# Reviewing a helical minibinder for a Clostridium phage head closure protein

## The starting design and its footprint

The target was a phage head closure protein from Clostridium, possibly a single domain of it, and the binder was a 72-residue miniprotein.

Target sequence: MAAFKLNPGELRTPIKIQRSIPGKDEDNRPINIYKDVLSCRAKVTSYKGKQDLEAQGKIYIDEKLITIRKPNFEILDTDIVLLNGKKYDITSIINVDEKGRFYELKVRYAK

Starting design: SDEEERLKAEYLERAFAIEDELAKGKTAAEFDAAAAKMRALEAEMSPEMREYFEPTPGVFYGLYEDLMEELQ

Modelled complex:
């Protein structure tokens, strides 16, 4: 019956999506430059991952589920999410509604 | 520069406020009024600033289209 609908007011948390672009430093040496490619508000849910590789010992993984409205360009899994002053790597991007209007990003803190 | 970063933050805050107006709207006239405000905000931007912000209004206009579709 009713279509899946996200309340617009649930997207409240400011985030930025950043993309690495090739550039050069003052000495004309190659570097990567991160540029903002989207500023929007998102729904952020803390995702407490378990079973996230016991082979690496007891580590606490800072992961988030981030819901945004789909922008007019493709978000790449190599893009970075800036949230609350921390940069997160994108580990998955999926469409979460039947009409393809929302993305859910799974992200993990990048040191 | 610090002034440029301050201007970016100001535009973003104003854009989010317009998005809130859109989200609270109930009629096509209210949606169109919010869209007119977003177009006016974009018109205030220099070409360089507009390039920086280009995808952000796309999210706004996506919400606008969804709300207009729901009225039908």
């Amino acid at each position: 019956m009713a279509a899946f609908k996200l309340n617009p007011g649930e997207l409240r948390t400011p985030i930025k999506i950043q993309r690495s672009i090739p550039g050069k430093d003052e000495d004309n040496r190659p570097i990567n430059i991160y540029k903002d490619v989207l500023s929007c508000r998102a729904k952020v849910t803390s995702y407490k991952g378990k079973q996230d590789l016991e082979a690496q010992g007891k580590i606490y993984i800072d992961e988030k589920l981030i819901t945004i409205r789909k922008p007019n360009f493709e978000i790449l899994d190599t893009d970075i999410v800036l949230l609350n002053g921390k940069k997160y790597d994108i580990t998955s991007i999926i469409n979460v509604d039947e009409k393809g209007r929302f993305y859910e990003l799974k992200v993990r803190y990048a040191k | 520069s610090d002034e440029e970063e301050r201007l970016k933050a100001e535009y973003l805050e104003r854009a989010f406020a317009i998005e809130d107006e859109l989200a609270k709207g109930k009629t096509a006239a209210e949606f169109d009024a919010a869209a007119a405000k977003m177009r006016a905000l974009e018109a205030e931007m220099s070409p360089e600033m507009r390039e920086y912000f280009e995808p952000t209004p796309g999210v706004f206009y996506g919400l606008y289209e969804d709300l207009m579709e729901e009225l039908q």

All structures and outcomes here came from computation, and none was measured in an experiment.

The binder met the target with two helices. On helix 1, Leu12 rested on the target's Ser39, Phe16 lay across the target's Pro14, Cys40 and Arg41, and Asp20 formed salt bridges with the target's Arg12 and Arg41. Helix 3 ran from Tyr52, beside the target's Lys16 and Asp36, through Val59 and Leu63 to three acidic residues, Asp66, Glu69 and Glu70, which faced basic side chains on the target. Each new design was made from the running best and compared with it.

## The strand around Arg41 and the basic patch at Arg69 and Arg101

With histidine in place of the binder's Phe16, the modelled interface deteriorated. Histidine kept the backbone hydrogen bond to the target's Arg41 and still lay against Pro14 and Arg41, but it no longer reached Cys40. The binder's Leu63 also lost touch with the target's Pro8. A smaller, more polar ring probably covered this surface less well.

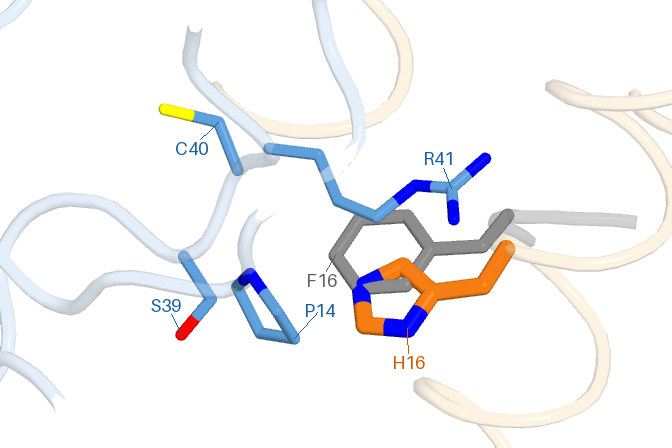
Histidine in place of Phe16 near the target's Pro14, Cys40 and Arg41, with the old side chain gray, the new one orange and target residues blue. The close-ups each come from a single predicted structure, whose polar contacts are dashed; the discussion ignores those that don't recur across predictions.

Alanine in place of the binder's Asp66 was expected to hurt badly. The aspartate had formed salt bridges with the target's Arg69 and Arg101, and without it the binder could not be placed reliably. A methyl group offers two arginines neither a countercharge nor a hydrogen bond, which may explain the loss.

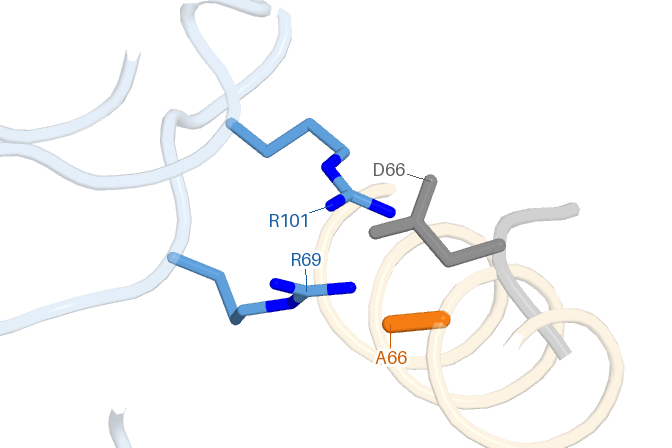
Alanine in place of Asp66, with the target's Arg69 and Arg101.

The next design put lysine in place of the binder's Glu19 and serine in place of its Pro55, and the modelled interface deteriorated sharply. Glu19 had only grazed the target's Arg41, while Pro55 had rested on the target's Phe73. No dependable docking emerged. Lysine may have repelled the arginine, or serine may have weakened a nonpolar contact, but the two effects could not be separated.

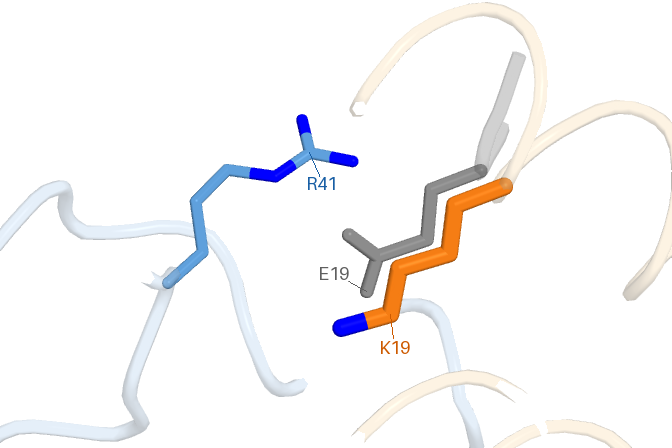
Lysine in place of Glu19 near the target's Arg41, with the variant overlaid on the earlier design's pose.

Threonine in place of the binder's Asp66 was expected to hurt. A single hydrogen bond to the target's Arg101 replaced both salt bridges, and the binder's Leu63 slipped off the target's Pro8. The hydroxyl apparently preserved more than alanine had, though it could not stand in for a negative charge.

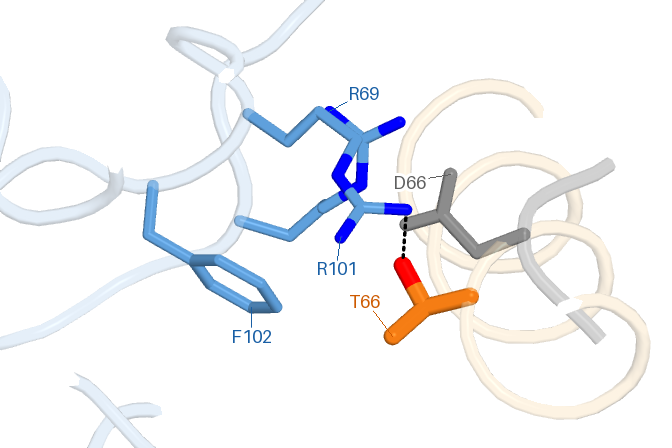
Threonine in place of Asp66, with the target's Arg69, Arg101 and Phe102.

When lysine went in place of the same Asp66, the modelled interface deteriorated severely, and the binder's position became uncertain. The mutation removed the partner of the target's Arg69 and Arg101 and probably added repulsion by bringing a third positive charge to the site.

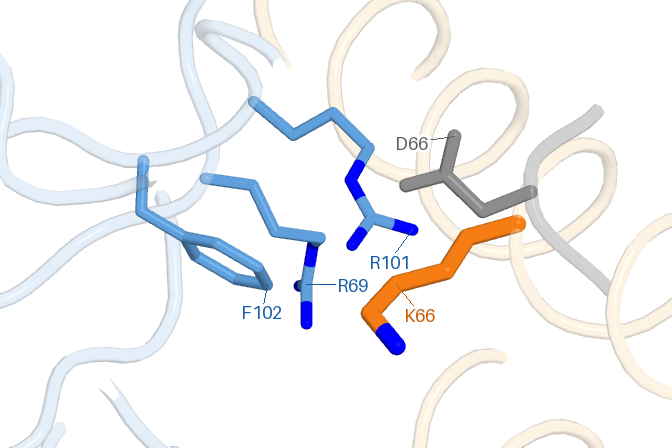
Lysine in place of Asp66, beside the target's Arg69, Arg101 and Phe102.

## The middle of helix 3

Phenylalanine in place of the binder's Gly62 was expected to hurt greatly. Glycine had just brushed the target's Arg69, and the new design had no trustworthy arrangement on the target. The light contact may have marked a place where the helix passed too close to admit a ring.

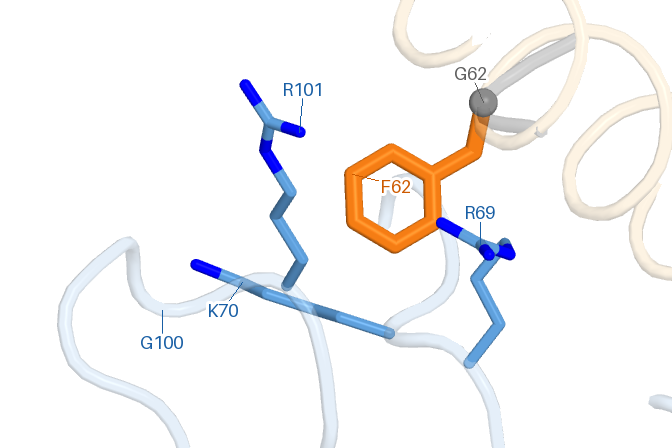
Phenylalanine in place of Gly62 near the target's Arg69 and Arg101, overlaid on the earlier design's pose.

Valine in place of the binder's Thr56 brought a large deterioration in the modelled interface. Threonine had made a hydrogen bond to the backbone of the target's Ser39, and with valine the complex could not be modelled with confidence. The two side chains have nearly the same shape, so the missing hydroxyl was the likely cause.

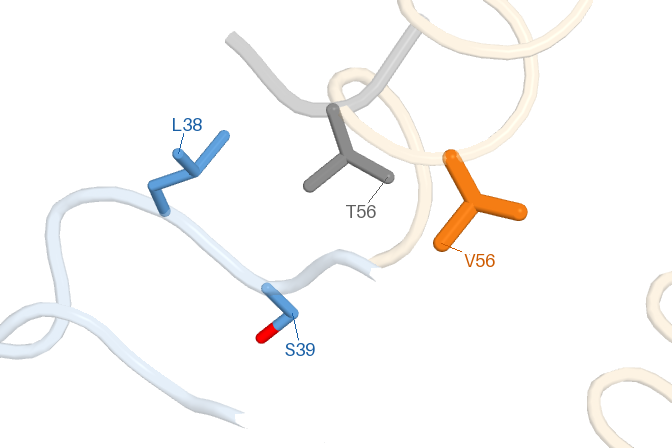
Valine in place of Thr56, next to the target's Leu38 and Ser39.

A design with phenylalanine in place of the binder's Pro55 and methionine in place of its Leu63 was expected to hurt. Phenylalanine kept the contact with the target's Phe73 and added Val37, while the binder's Glu70 gained a salt bridge to the target's Arg101. Methionine stayed on the target's Arg69 but lost Pro8. The new contacts did not add up to a gain, and neither mutation could be blamed individually. The starting design remained the running best.

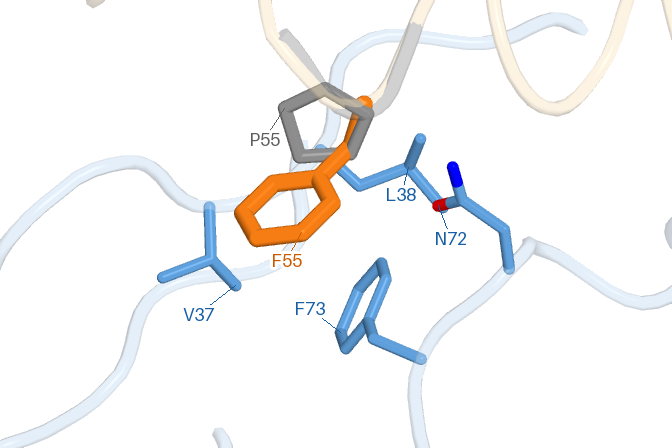
Phenylalanine in place of Pro55, with the target's Val37 and Phe73.

## The margins of helix 1

With methionine in place of the binder's Ala15, the modelled interface improved. Neither residue touched the target consistently, so the contacts at this position did not explain the gain. Met15 was carried forward in the new running best.

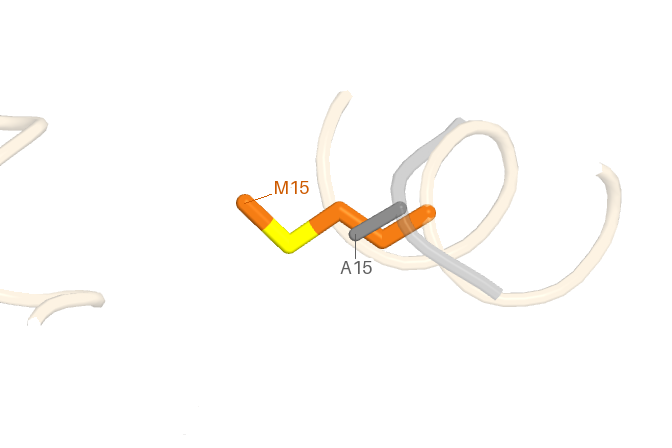
Methionine in place of Ala15, with no target residue close enough to be drawn.

Valine in place of the binder's Glu4, together with glutamine in place of its Glu19, was expected to help. Position 4 had no lasting target contact before or after. In the running best, Glu19 had formed a salt bridge with the target's Arg41, whereas glutamine only skimmed the target's Leu11 and Arg41. That bridge therefore seemed dispensable, although the contacts gave no reason for the gain and neither mutation could take sole credit. Both were kept.

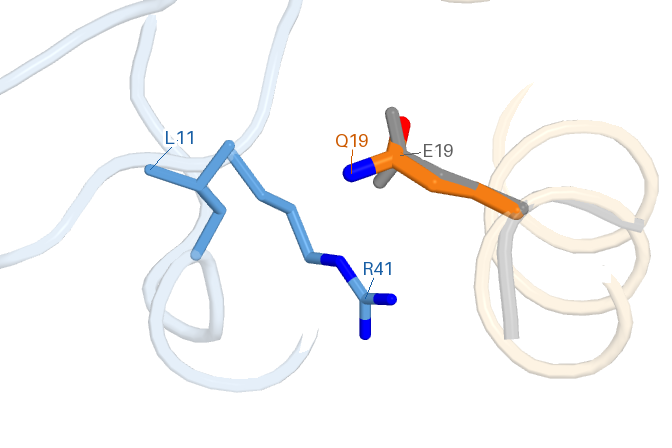
Glutamine in place of Glu19, near the target's Leu11 and Arg41.

## Packing and polar contacts along both helices

Glutamate in place of the binder's Gly62 made the modelled interface deteriorate steeply. In the running best, glycine had a backbone hydrogen bond to the target's Arg69, and glutamate traded it for a salt bridge to the same residue. The binder's Phe16 and Gln19 gained contacts with the target's Ser39, and Gln19 also settled against Arg41. However, the binder's Leu12, Ala23 and Tyr52 lost their packing on the target's Ser39, Pro8 and Asp36, respectively. Such scattered changes suggested that the binder had shifted. As with phenylalanine, there was probably too little room, even for a side chain of complementary charge.

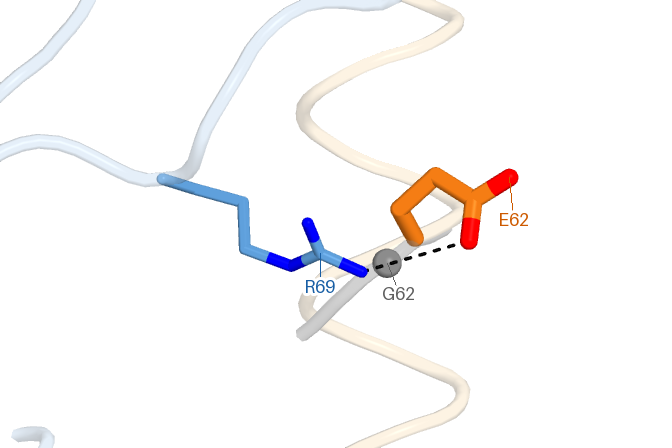
Glutamate in place of Gly62, facing the target's Arg69.

Combining valine in place of the binder's Leu12 with tyrosine in place of its Leu63 was expected to hurt heavily. Leu12 had rested on the target's Ser39, and Leu63 by then sat among the target's Pro8, Leu11, Arg69 and Phe102. The new design found no convincing placement. Valine may have been too short or tyrosine too bulky, and the pair did not reveal which mattered more.

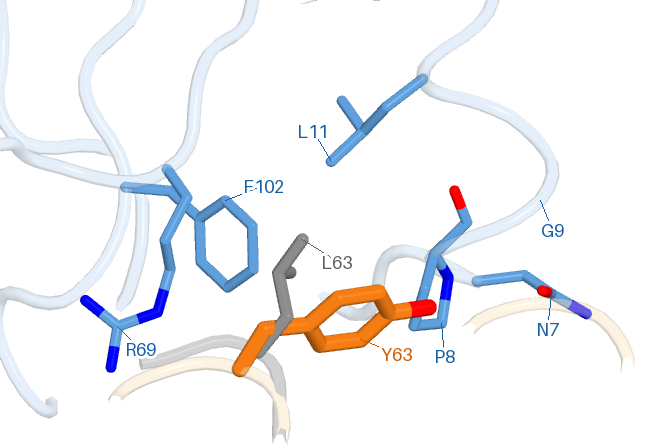
Tyrosine in place of Leu63 among the target's Pro8, Leu11, Arg69 and Phe102, overlaid on the earlier design's pose.

The modelled interface deteriorated with valine in place of the binder's Tyr52. Tyrosine had both leaned on the target's Asp36 and hydrogen-bonded to it, while valine made no persistent contact. The short, nonpolar side chain presumably lacked the reach as well as the hydroxyl needed there.

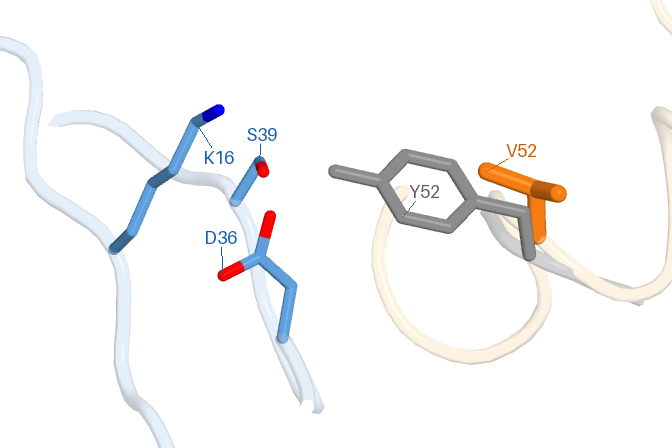
Valine in place of Tyr52, with the target's Lys16, Asp36 and Ser39.

Proline in place of the binder's Asp66 was expected to hurt severely. No reliable complex was obtained. Like the other replacements at this position, proline had no negative charge for the target's Arg69 and Arg101, and it may also have distorted helix 3.

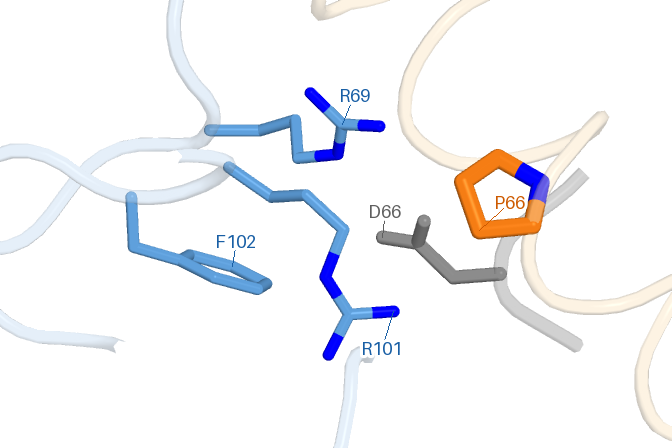
Proline in place of Asp66 near the target's Arg69 and Arg101, overlaid on the earlier design's pose.

Alanine in place of the binder's Pro57 improved the modelled interface. Neither residue made regular contact with the target, so any explanation was indirect. Alanine favors a helical backbone and may have steadied helix 3 beside Thr56. This design became the running best.

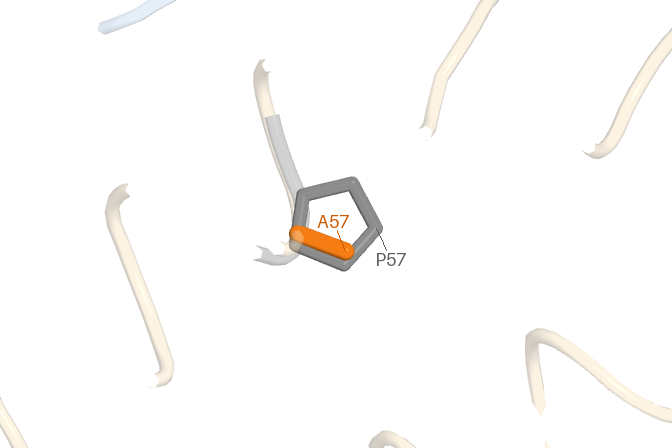
Alanine in place of Pro57, with no target residue near enough to be shown.

With methionine in place of the binder's Leu12 and leucine in place of its Phe16, the modelled interface deteriorated substantially. Methionine still rested on the target's Ser39. Leucine kept contact with the target's Cys40 and Arg41 and made a backbone hydrogen bond to Arg41, but it lost Pro14. Like histidine, it covered only part of the phenyl ring's footprint, although the mutation at position 12 may also have contributed.

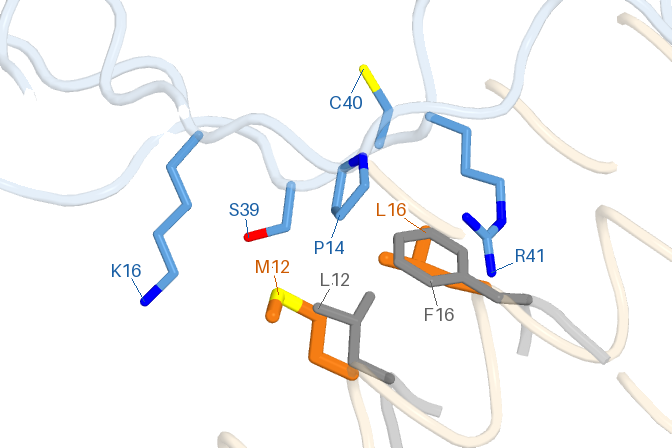
Leucine in place of Phe16 and methionine in place of Leu12, with the target's Pro14, Ser39, Cys40 and Arg41.

## What the target wants from a binder

The best design overall carried Val4, Met15, Gln19 and Ala57. Its modelled interface was confidently predicted and greatly improved over the start, although all of these mutations lay at the edge of the contact surface or away from it.

Final design: SDEVERLKAEYLERMFAIQDELAKGKTAAEFDAAAAKMRALEAEMSPEMREYFEPTAGVFYGLYEDLMEELQ

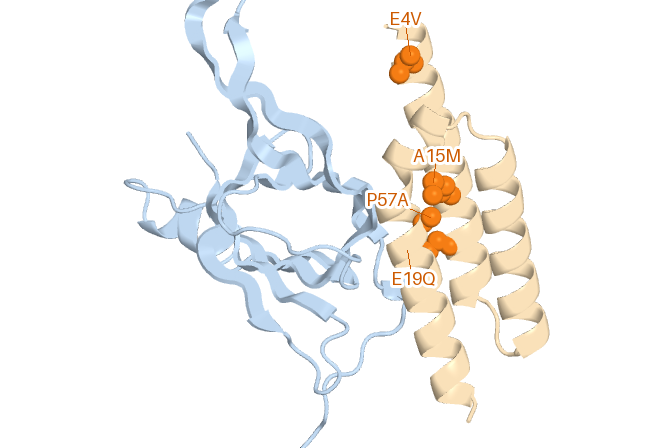
The final complex, with the target pale blue, the binder pale orange and the side chains that differ from the start as orange spheres.

On binder helix 3, the predictions favored aspartate at 66 for the target's Arg69 and Arg101, glycine at 62 for a close approach to Arg69, threonine at 56 for the backbone of Ser39, and tyrosine at 52 for Asp36. On helix 1, they favored phenylalanine at 16, spanning the target's Pro14, Cys40 and Arg41.

The evidence for keeping the binder's Leu12, Pro55 and Leu63 as nonpolar packing residues was weaker, because they were changed only in paired mutations. The binder's Asp20 and Glu69 formed salt bridges, and its Ala23, Val59 and Leu67 added packing, but none of these was tested.

The predictions argued against a neutral or positive residue at binder position 66, a large side chain at 62, loss of the hydroxyl at 56, and smaller side chains at 16 or 52. They favored preserving these contacts and seeking gains around them, since an added salt bridge did not by itself make a better modelled interface.